User: Which surface of this thioredoxin family protein from Sulfurimonas does my minibinder cover?

Target: MIKSIVIITLLTFYANAFMVESSYEKAHAKALKAGKSLVVFLTKKNCPQCNVELAKIIHNKAISLAINKYAVFVIIKEGQKESYPIEMLYTTQYPALFILDNNELPQCSASIAKFDIQHIIQCFSFNGDWYN

Starting binder: SSSRVLKRLKYLLERFQKGKVSPEVALFFLADVIAYRAEQVRKNKKLRKRAKRIRKRLKRYLKKRLKKSLSEEEARKELAKLFELVIDFIAELQ

This is the structural model for those sequences.
Amino acid sequence: MIKSIVIITLLTFYANAFMVESSYEKAHAKALKAGKSLVVFLTKKNCPQCNVELAKIIHNKAISLAINKYAVFVIIKEGQKESYPIEMLYTTQYPALFILDNNELPQCSASIAKFDIQHIIQCFSFNGDWYN
Amino acid sequence: SSSRVLKRLKYLLERFQKGKVSPEVALFFLADVIAYRAEQVRKNKKLRKRAKRIRKRLKRYLKKRLKKSLSEEEARKELAKLFELVIDFIAELQ
């Protein structure tokens, strides 16, 4: 209960920047309807590194603005009951960040464990396919 | 499930062959999909060996890319073959 309040509080700091979804299929449906990317953050319980990397995403102005403008953001917990396409979002290390187009295809290679902020920013600097 | 990922693989291959997807993004997706399936089939000796061979070929491809020993045309041809191997493998698991 306290951990859920802390997560909600951190996210409300940037409520005007972007919305955070908790259902993959609802987030994908929103992304498809709006013609937006889908940003998937995979986390797990008792993961200080996950909190560190999430904070880096939330507190970076360029990334927050890009998510707000071009994406729907969803957080998926390891072991949650609600289904998601693990076969296309597979990782053995946490956290992970997948940035997908609205057809669930990757816009860039995923970020795993320790995120490179410039890689993530560059993934959003592109308003289309890598080669168009 | 298997149907969803096959549709995505076939669509990604189509876009890749049209030059709309980089070899790096294509390789990432192939590697991710096969890693999950390799875990799923670990108890089946025949399928486990096949998944291992595909993953070995992906690693060999990556090594050639890092050494810059492939032209862009050669890289695209090799990845297209790897796409077909992964697609065929996933289709067999249905």

Model: It covers a largely loop-built surface: target Ile86 to Tyr90 and Asn103 to Ala110, with Glu25 nearby. The binder's first two helices supply most contacts. All structures and outcomes here are computed predictions; none comes from an assay.

User: Taking this binder as the incumbent, the best so far, what does R15Y+V21W+D32M+Y36R do?

Model: Binder Arg15 and Val21 only graze the target, while Asp32 hydrogen-bonds to the backbone of target Tyr90, and Tyr36 rests on target Ile86, Glu87 and Tyr90. Computed binding goes down sharply, and no reliable pose emerges. Disturbing the Tyr90 region may be responsible, but no change is isolated.

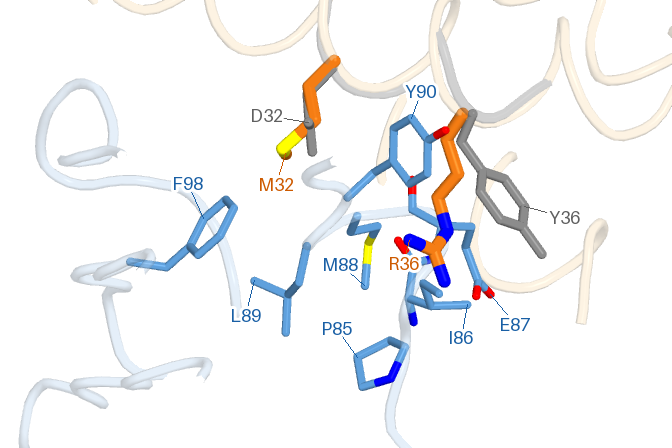
D32M+Y36R is overlaid on the incumbent's pose near target Glu87 and Tyr90, with old side chains gray, new ones orange and target residues blue. Only one of the repeated predictions is pictured each time, with dashes for its possible hydrogen bonds; the text goes by what most predictions agree on, which may be fewer bonds.

User: And S2G+V21I+P23K+F29Y?

Model: Binder Ser2 and Val21 make marginal contact, Pro23 meets target Tyr131, and Phe29 lies against target Met88 and Pro106. This mutant is expected to hurt badly. Its placement is uncertain, so a poor fit for the added hydroxyl among nonpolar groups is only one possibility.

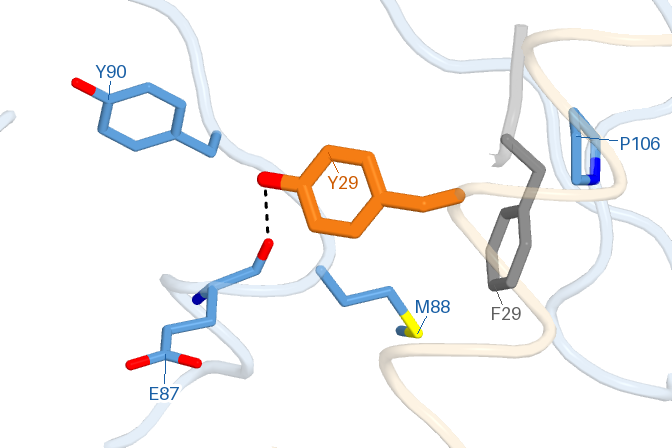
F29Y is shown beside target Met88 and Pro106.

User: What about R15K+F28E?

Model: Binder Arg15 skims target Leu105 and Asp129; Phe28, in helix 2, covers target Phe98, Pro106, Ser109 and Ala110. The pair is predicted to be very damaging. The glutamate touches Ser109 and hydrogen-bonds to the Ala110 backbone, but binder Asp32 loses target Tyr90. Perhaps two carboxylates a helical turn apart repel each other.

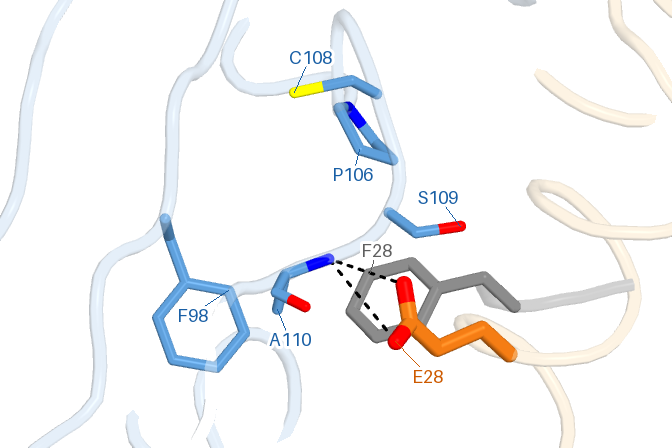
F28E appears with target Phe98, Ser109 and Ala110.

User: How does D32T fare alone?

Model: Binder Asp32, in helix 2, lies against target Tyr90 and bonds to its backbone. Computed binding goes up, making this the incumbent. Threonine gives up that bond but nestles against target Met88, Leu89 and Tyr90, and binder Phe29 gains target Leu105. Removing a charge from this mostly nonpolar patch probably helps.

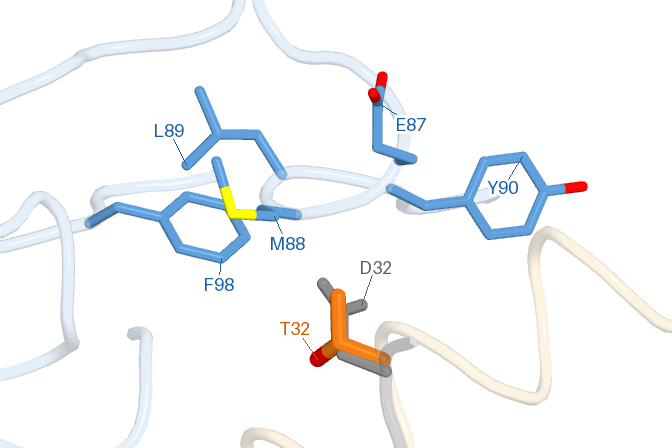
D32T is drawn against target Met88, Leu89 and Tyr90.

User: What if L12M+F28E is added to that?

Model: Binder Leu12, in helix 1, touches target Leu105, and Phe28 covers the patch around target Phe98 and Ser109. The pair is predicted to be advantageous, and both changes stay. Methionine reaches target Pro106 as well as Leu105, while glutamate again bonds to the backbone of target Ala110. Glutamate may be easier to accommodate with binder Asp32 gone, or methionine may outweigh its cost.

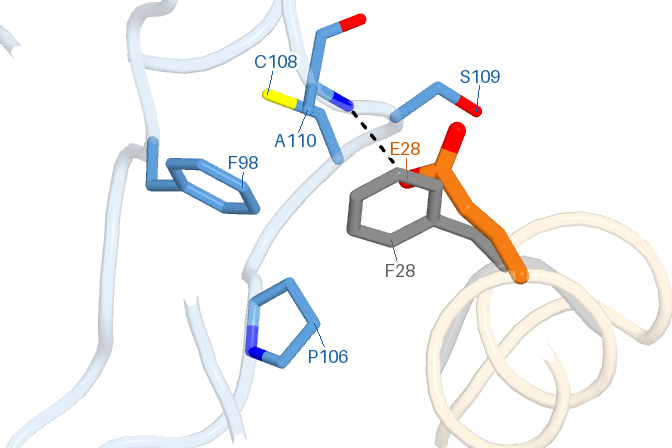
F28E is seen near target Pro106, Ser109 and Ala110.

User: What does R8Y do?

Model: Binder Arg8, in helix 1, lies along target Met88 and Leu105, bonds to the Asn103 backbone and forms a salt bridge with Glu104. The change is expected to hurt, so the incumbent stands. Tyrosine keeps much of the packing and hydrogen-bonds to Glu104, but the backbone bond and salt bridge disappear, as does binder Arg4's bridge to target Glu25. This acidic area seems to prefer a positive charge.

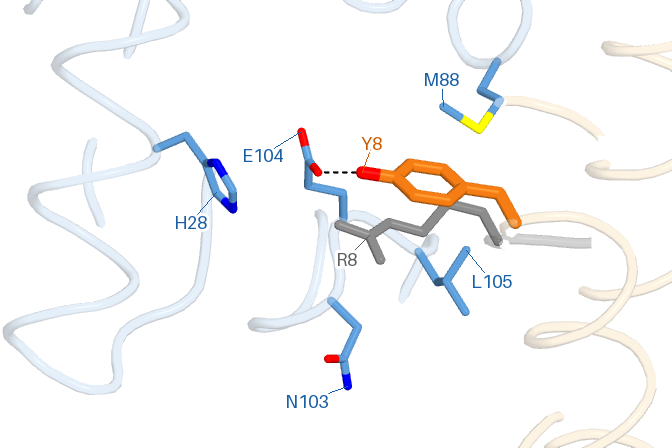
R8Y is shown among target Met88, Asn103, Glu104 and Leu105.

User: And Y11Q?

Model: Binder Tyr11, in helix 1, hydrogen-bonds to target Asn103 and touches Leu105. Computed binding goes up, and the mutant takes over. Glutamine retains only contact with Asn103, but binder Arg15 now forms a salt bridge with target Asp101. Removing the ring may give that arginine room.

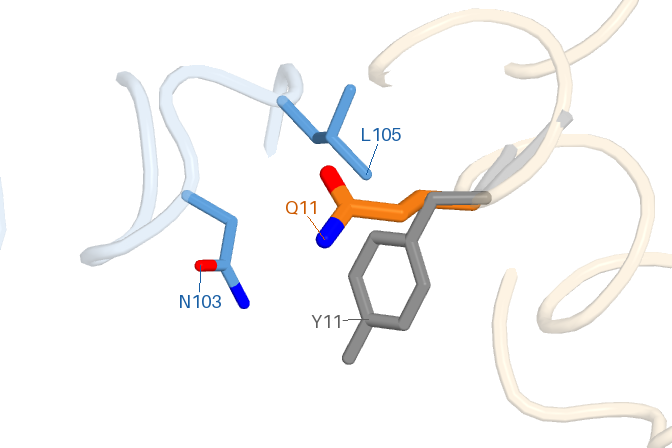
Y11Q appears beside target Asn103 and Leu105.

User: How about R4H+Q11L+T32V+A35F?

Model: Binder Arg4 pairs with target Glu25 and Glu104, Gln11 meets target Asn103, and Thr32 and Ala35 both touch target Tyr90. The combination is predicted to be damaging and is dropped. Leucine adds target Leu105, and valine and phenylalanine keep their predecessors' partners, but histidine offers just a hydrogen bond to Glu104. The lost salt bridges are a plausible cause, though not an isolated one.

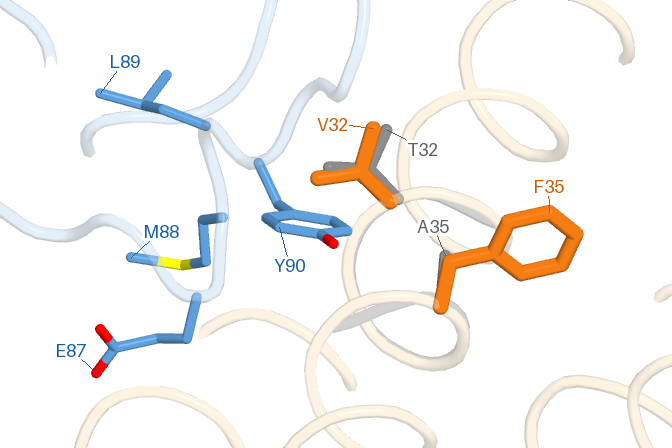
T32V+A35F is drawn with target Met88, Leu89 and Tyr90.

User: What happens with F16L+L27N+V33I+R37Q?

Model: Binder Phe16 and Leu27 have no lasting target contact; in helix 2, Val33 touches target Met88 and Arg37 pairs with target Glu87. Together the changes are expected to help, and all enter the incumbent. Isoleucine stays on Met88, glutamine loses the salt bridge, and the other two remain out of steady contact. These contacts don't explain the gain.

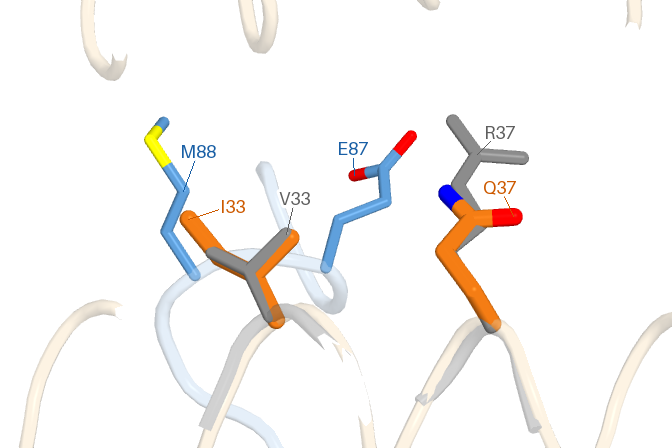
V33I+R37Q is shown by target Glu87 and Met88.

User: What about T32N?

Model: Binder Thr32 sits against target Met88, Leu89 and Tyr90. The change is predicted to be tolerated, without gain, so threonine stays. Asparagine merely brushes target Glu87, Tyr90 and Phe98, suggesting that shedding aspartate's charge matters more than threonine's packing.

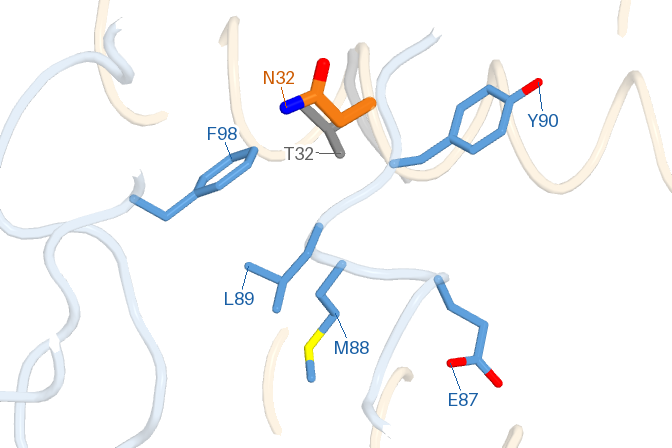
T32N appears near target Met88, Tyr90 and Phe98.

User: And R4E?

Model: Binder Arg4, early in helix 1, bridges target Glu25 and Glu104. Computed binding goes down steeply, leaving no dependable pose. The reversed charge probably turns attraction to both glutamates into repulsion.

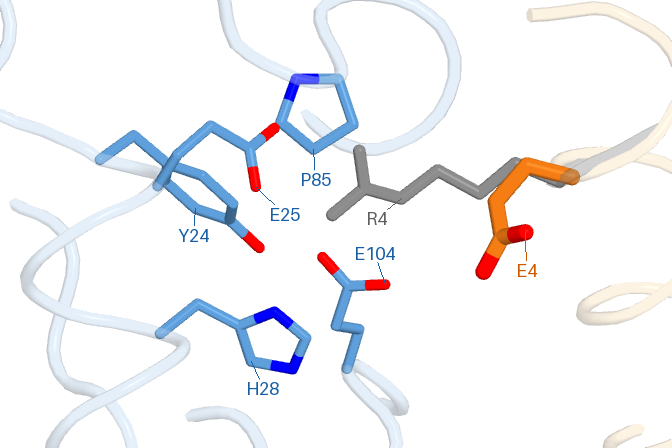
R4E is overlaid on the incumbent's pose beside target Glu25 and Glu104.

User: How does R15K+L66E compare?

Model: Binder Arg15 pairs with target Asp101 and leans on Leu105; binder Leu66, in helix 3, has no persistent target partner. Computed binding is essentially level, and the incumbent remains. Lysine keeps the salt bridge without the Leu105 contact, and the glutamate finds no steady partner. Either positive side chain seems adequate at position 15.

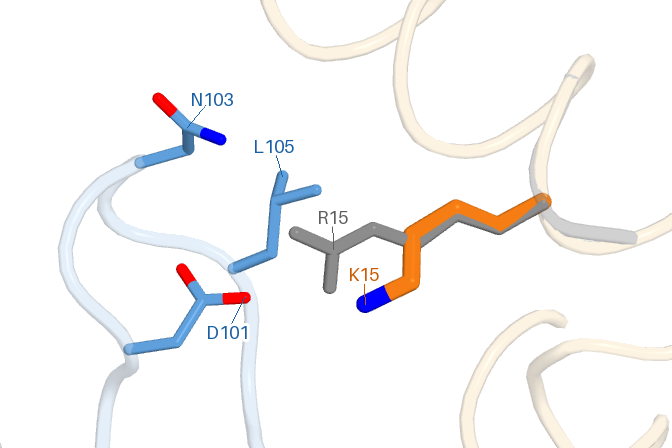
R15K is drawn with target Asp101 and Leu105.

User: What does E39F do?

Model: Binder Glu39, in helix 2, just reaches target Tyr90. The swap is predicted to be tolerated but brings no advantage and isn't kept. The ring also only skims Tyr90, probably sitting too far out to bury much surface.

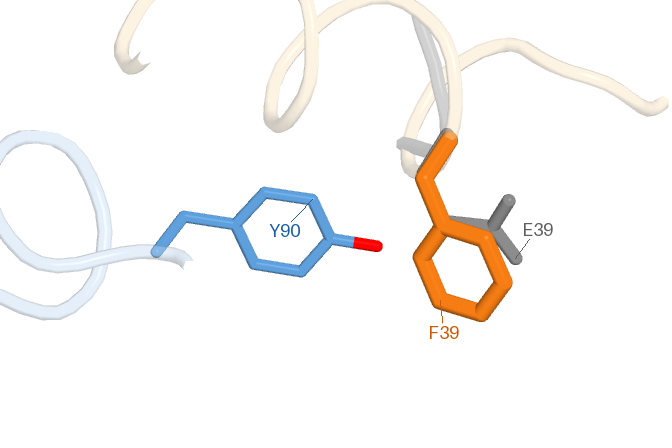
E39F is shown with target Tyr90.

User: And F29I?

Model: Binder Phe29, in helix 2, spans target Met88, Leu105 and Pro106. This change is expected to hurt greatly. Isoleucine holds only Pro106, which suggests that a hydrophobic side chain here also needs the ring's reach and breadth.

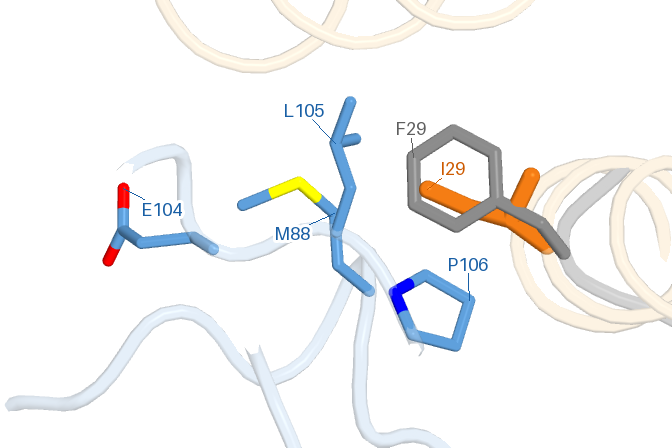
F29I appears among target Met88, Leu105 and Pro106.

User: What about E39N?

Model: Binder Glu39 has only its glancing contact with target Tyr90. Computed binding hardly moves, so glutamate stays. Asparagine makes equally faint contact, consistent with a position on the interface's rim.

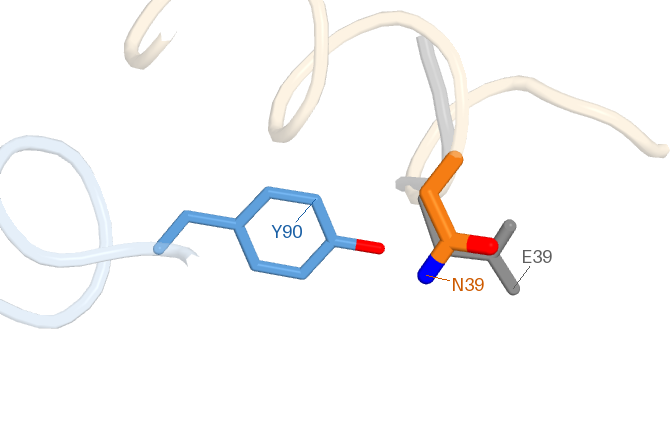
E39N is drawn beside target Tyr90.

User: How does R4N+E28S+F29N+T32V fare?

Model: Binder Arg4 bridges target Glu25 and Glu104, Glu28 bonds to the backbone of target Ala110, and Phe29 and Thr32 share target Met88. The mutant is predicted to be severely damaging, with no trustworthy pose. Losing both the arginine and the ring probably matters, given the single changes at those positions.

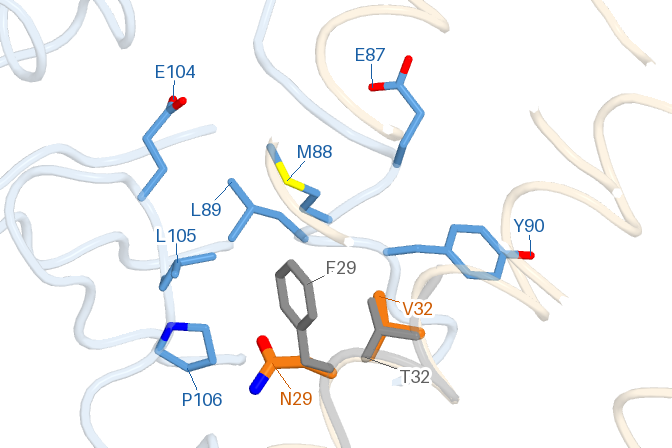
F29N+T32V is shown near target Met88, Tyr90 and Pro106.

User: And R4Q+R15E?

Model: Binder Arg4 pairs with target Glu25 and Glu104, and Arg15 with target Asp101. Computed binding goes far down, and the binder cannot be placed reliably. Neutralizing one charge and reversing the other likely undoes helix 1's attraction to these acidic residues.

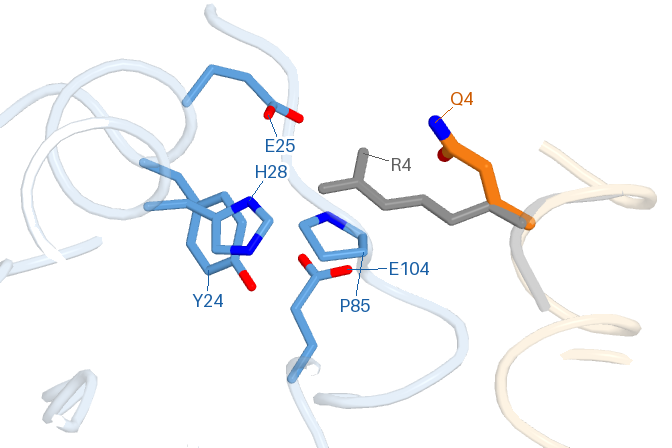
R4Q appears beside target Glu25 and Glu104.

User: Which design comes out best overall?

Model: The incumbent carrying Y11Q+L12M+F16L+L27N+F28E+D32T+V33I+R37Q does. Its computed binding is far above the starting binder's, and its interface is confidently modelled.

Final binder: SSSRVLKRLKQMLERLQKGKVSPEVANEFLATIIAYQAEQVRKNKKLRKRAKRIRKRLKRYLKKRLKKSLSEEEARKELAKLFELVIDFIAELQ

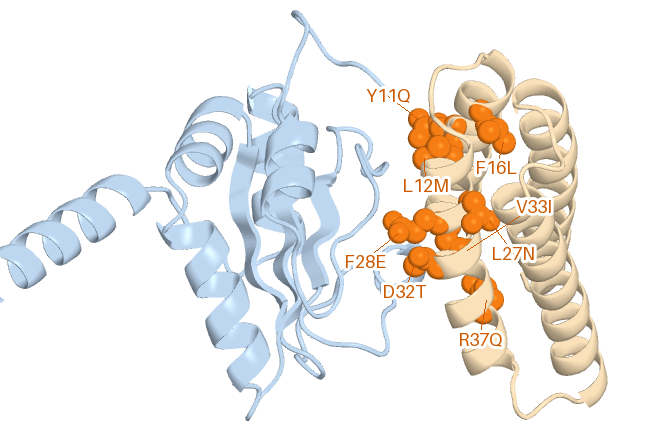
The whole final complex shows the target in pale blue and the binder in pale orange, with side chains that differ from the start as orange spheres.

User: So what does this target want from a binder?

Model: The predictions favor positive charges along helix 1: binder Arg4 and Arg8 facing the acidic patch of target Glu25 and Glu104, and arginine or lysine at 15 facing target Asp101. Nearby, glutamine is preferred to tyrosine at binder position 11.

They also favor nonpolar cover for target Met88, Leu105 and Pro106, centered on binder Phe29 and flanked by Met12 and Ile33, though neither flanking residue is assessed alone. Binder position 32 suits a small, neutral side chain such as threonine or asparagine. Binder Ala35 and Tyr36 cover target Tyr90, and binder Glu28 can bond to the backbone of target Ala110, while binder position 39 accepts quite different side chains.

The predictions argue against removing or reversing those positive charges, replacing binder Phe29 with something smaller and, more tentatively, placing acids at both binder positions 28 and 32.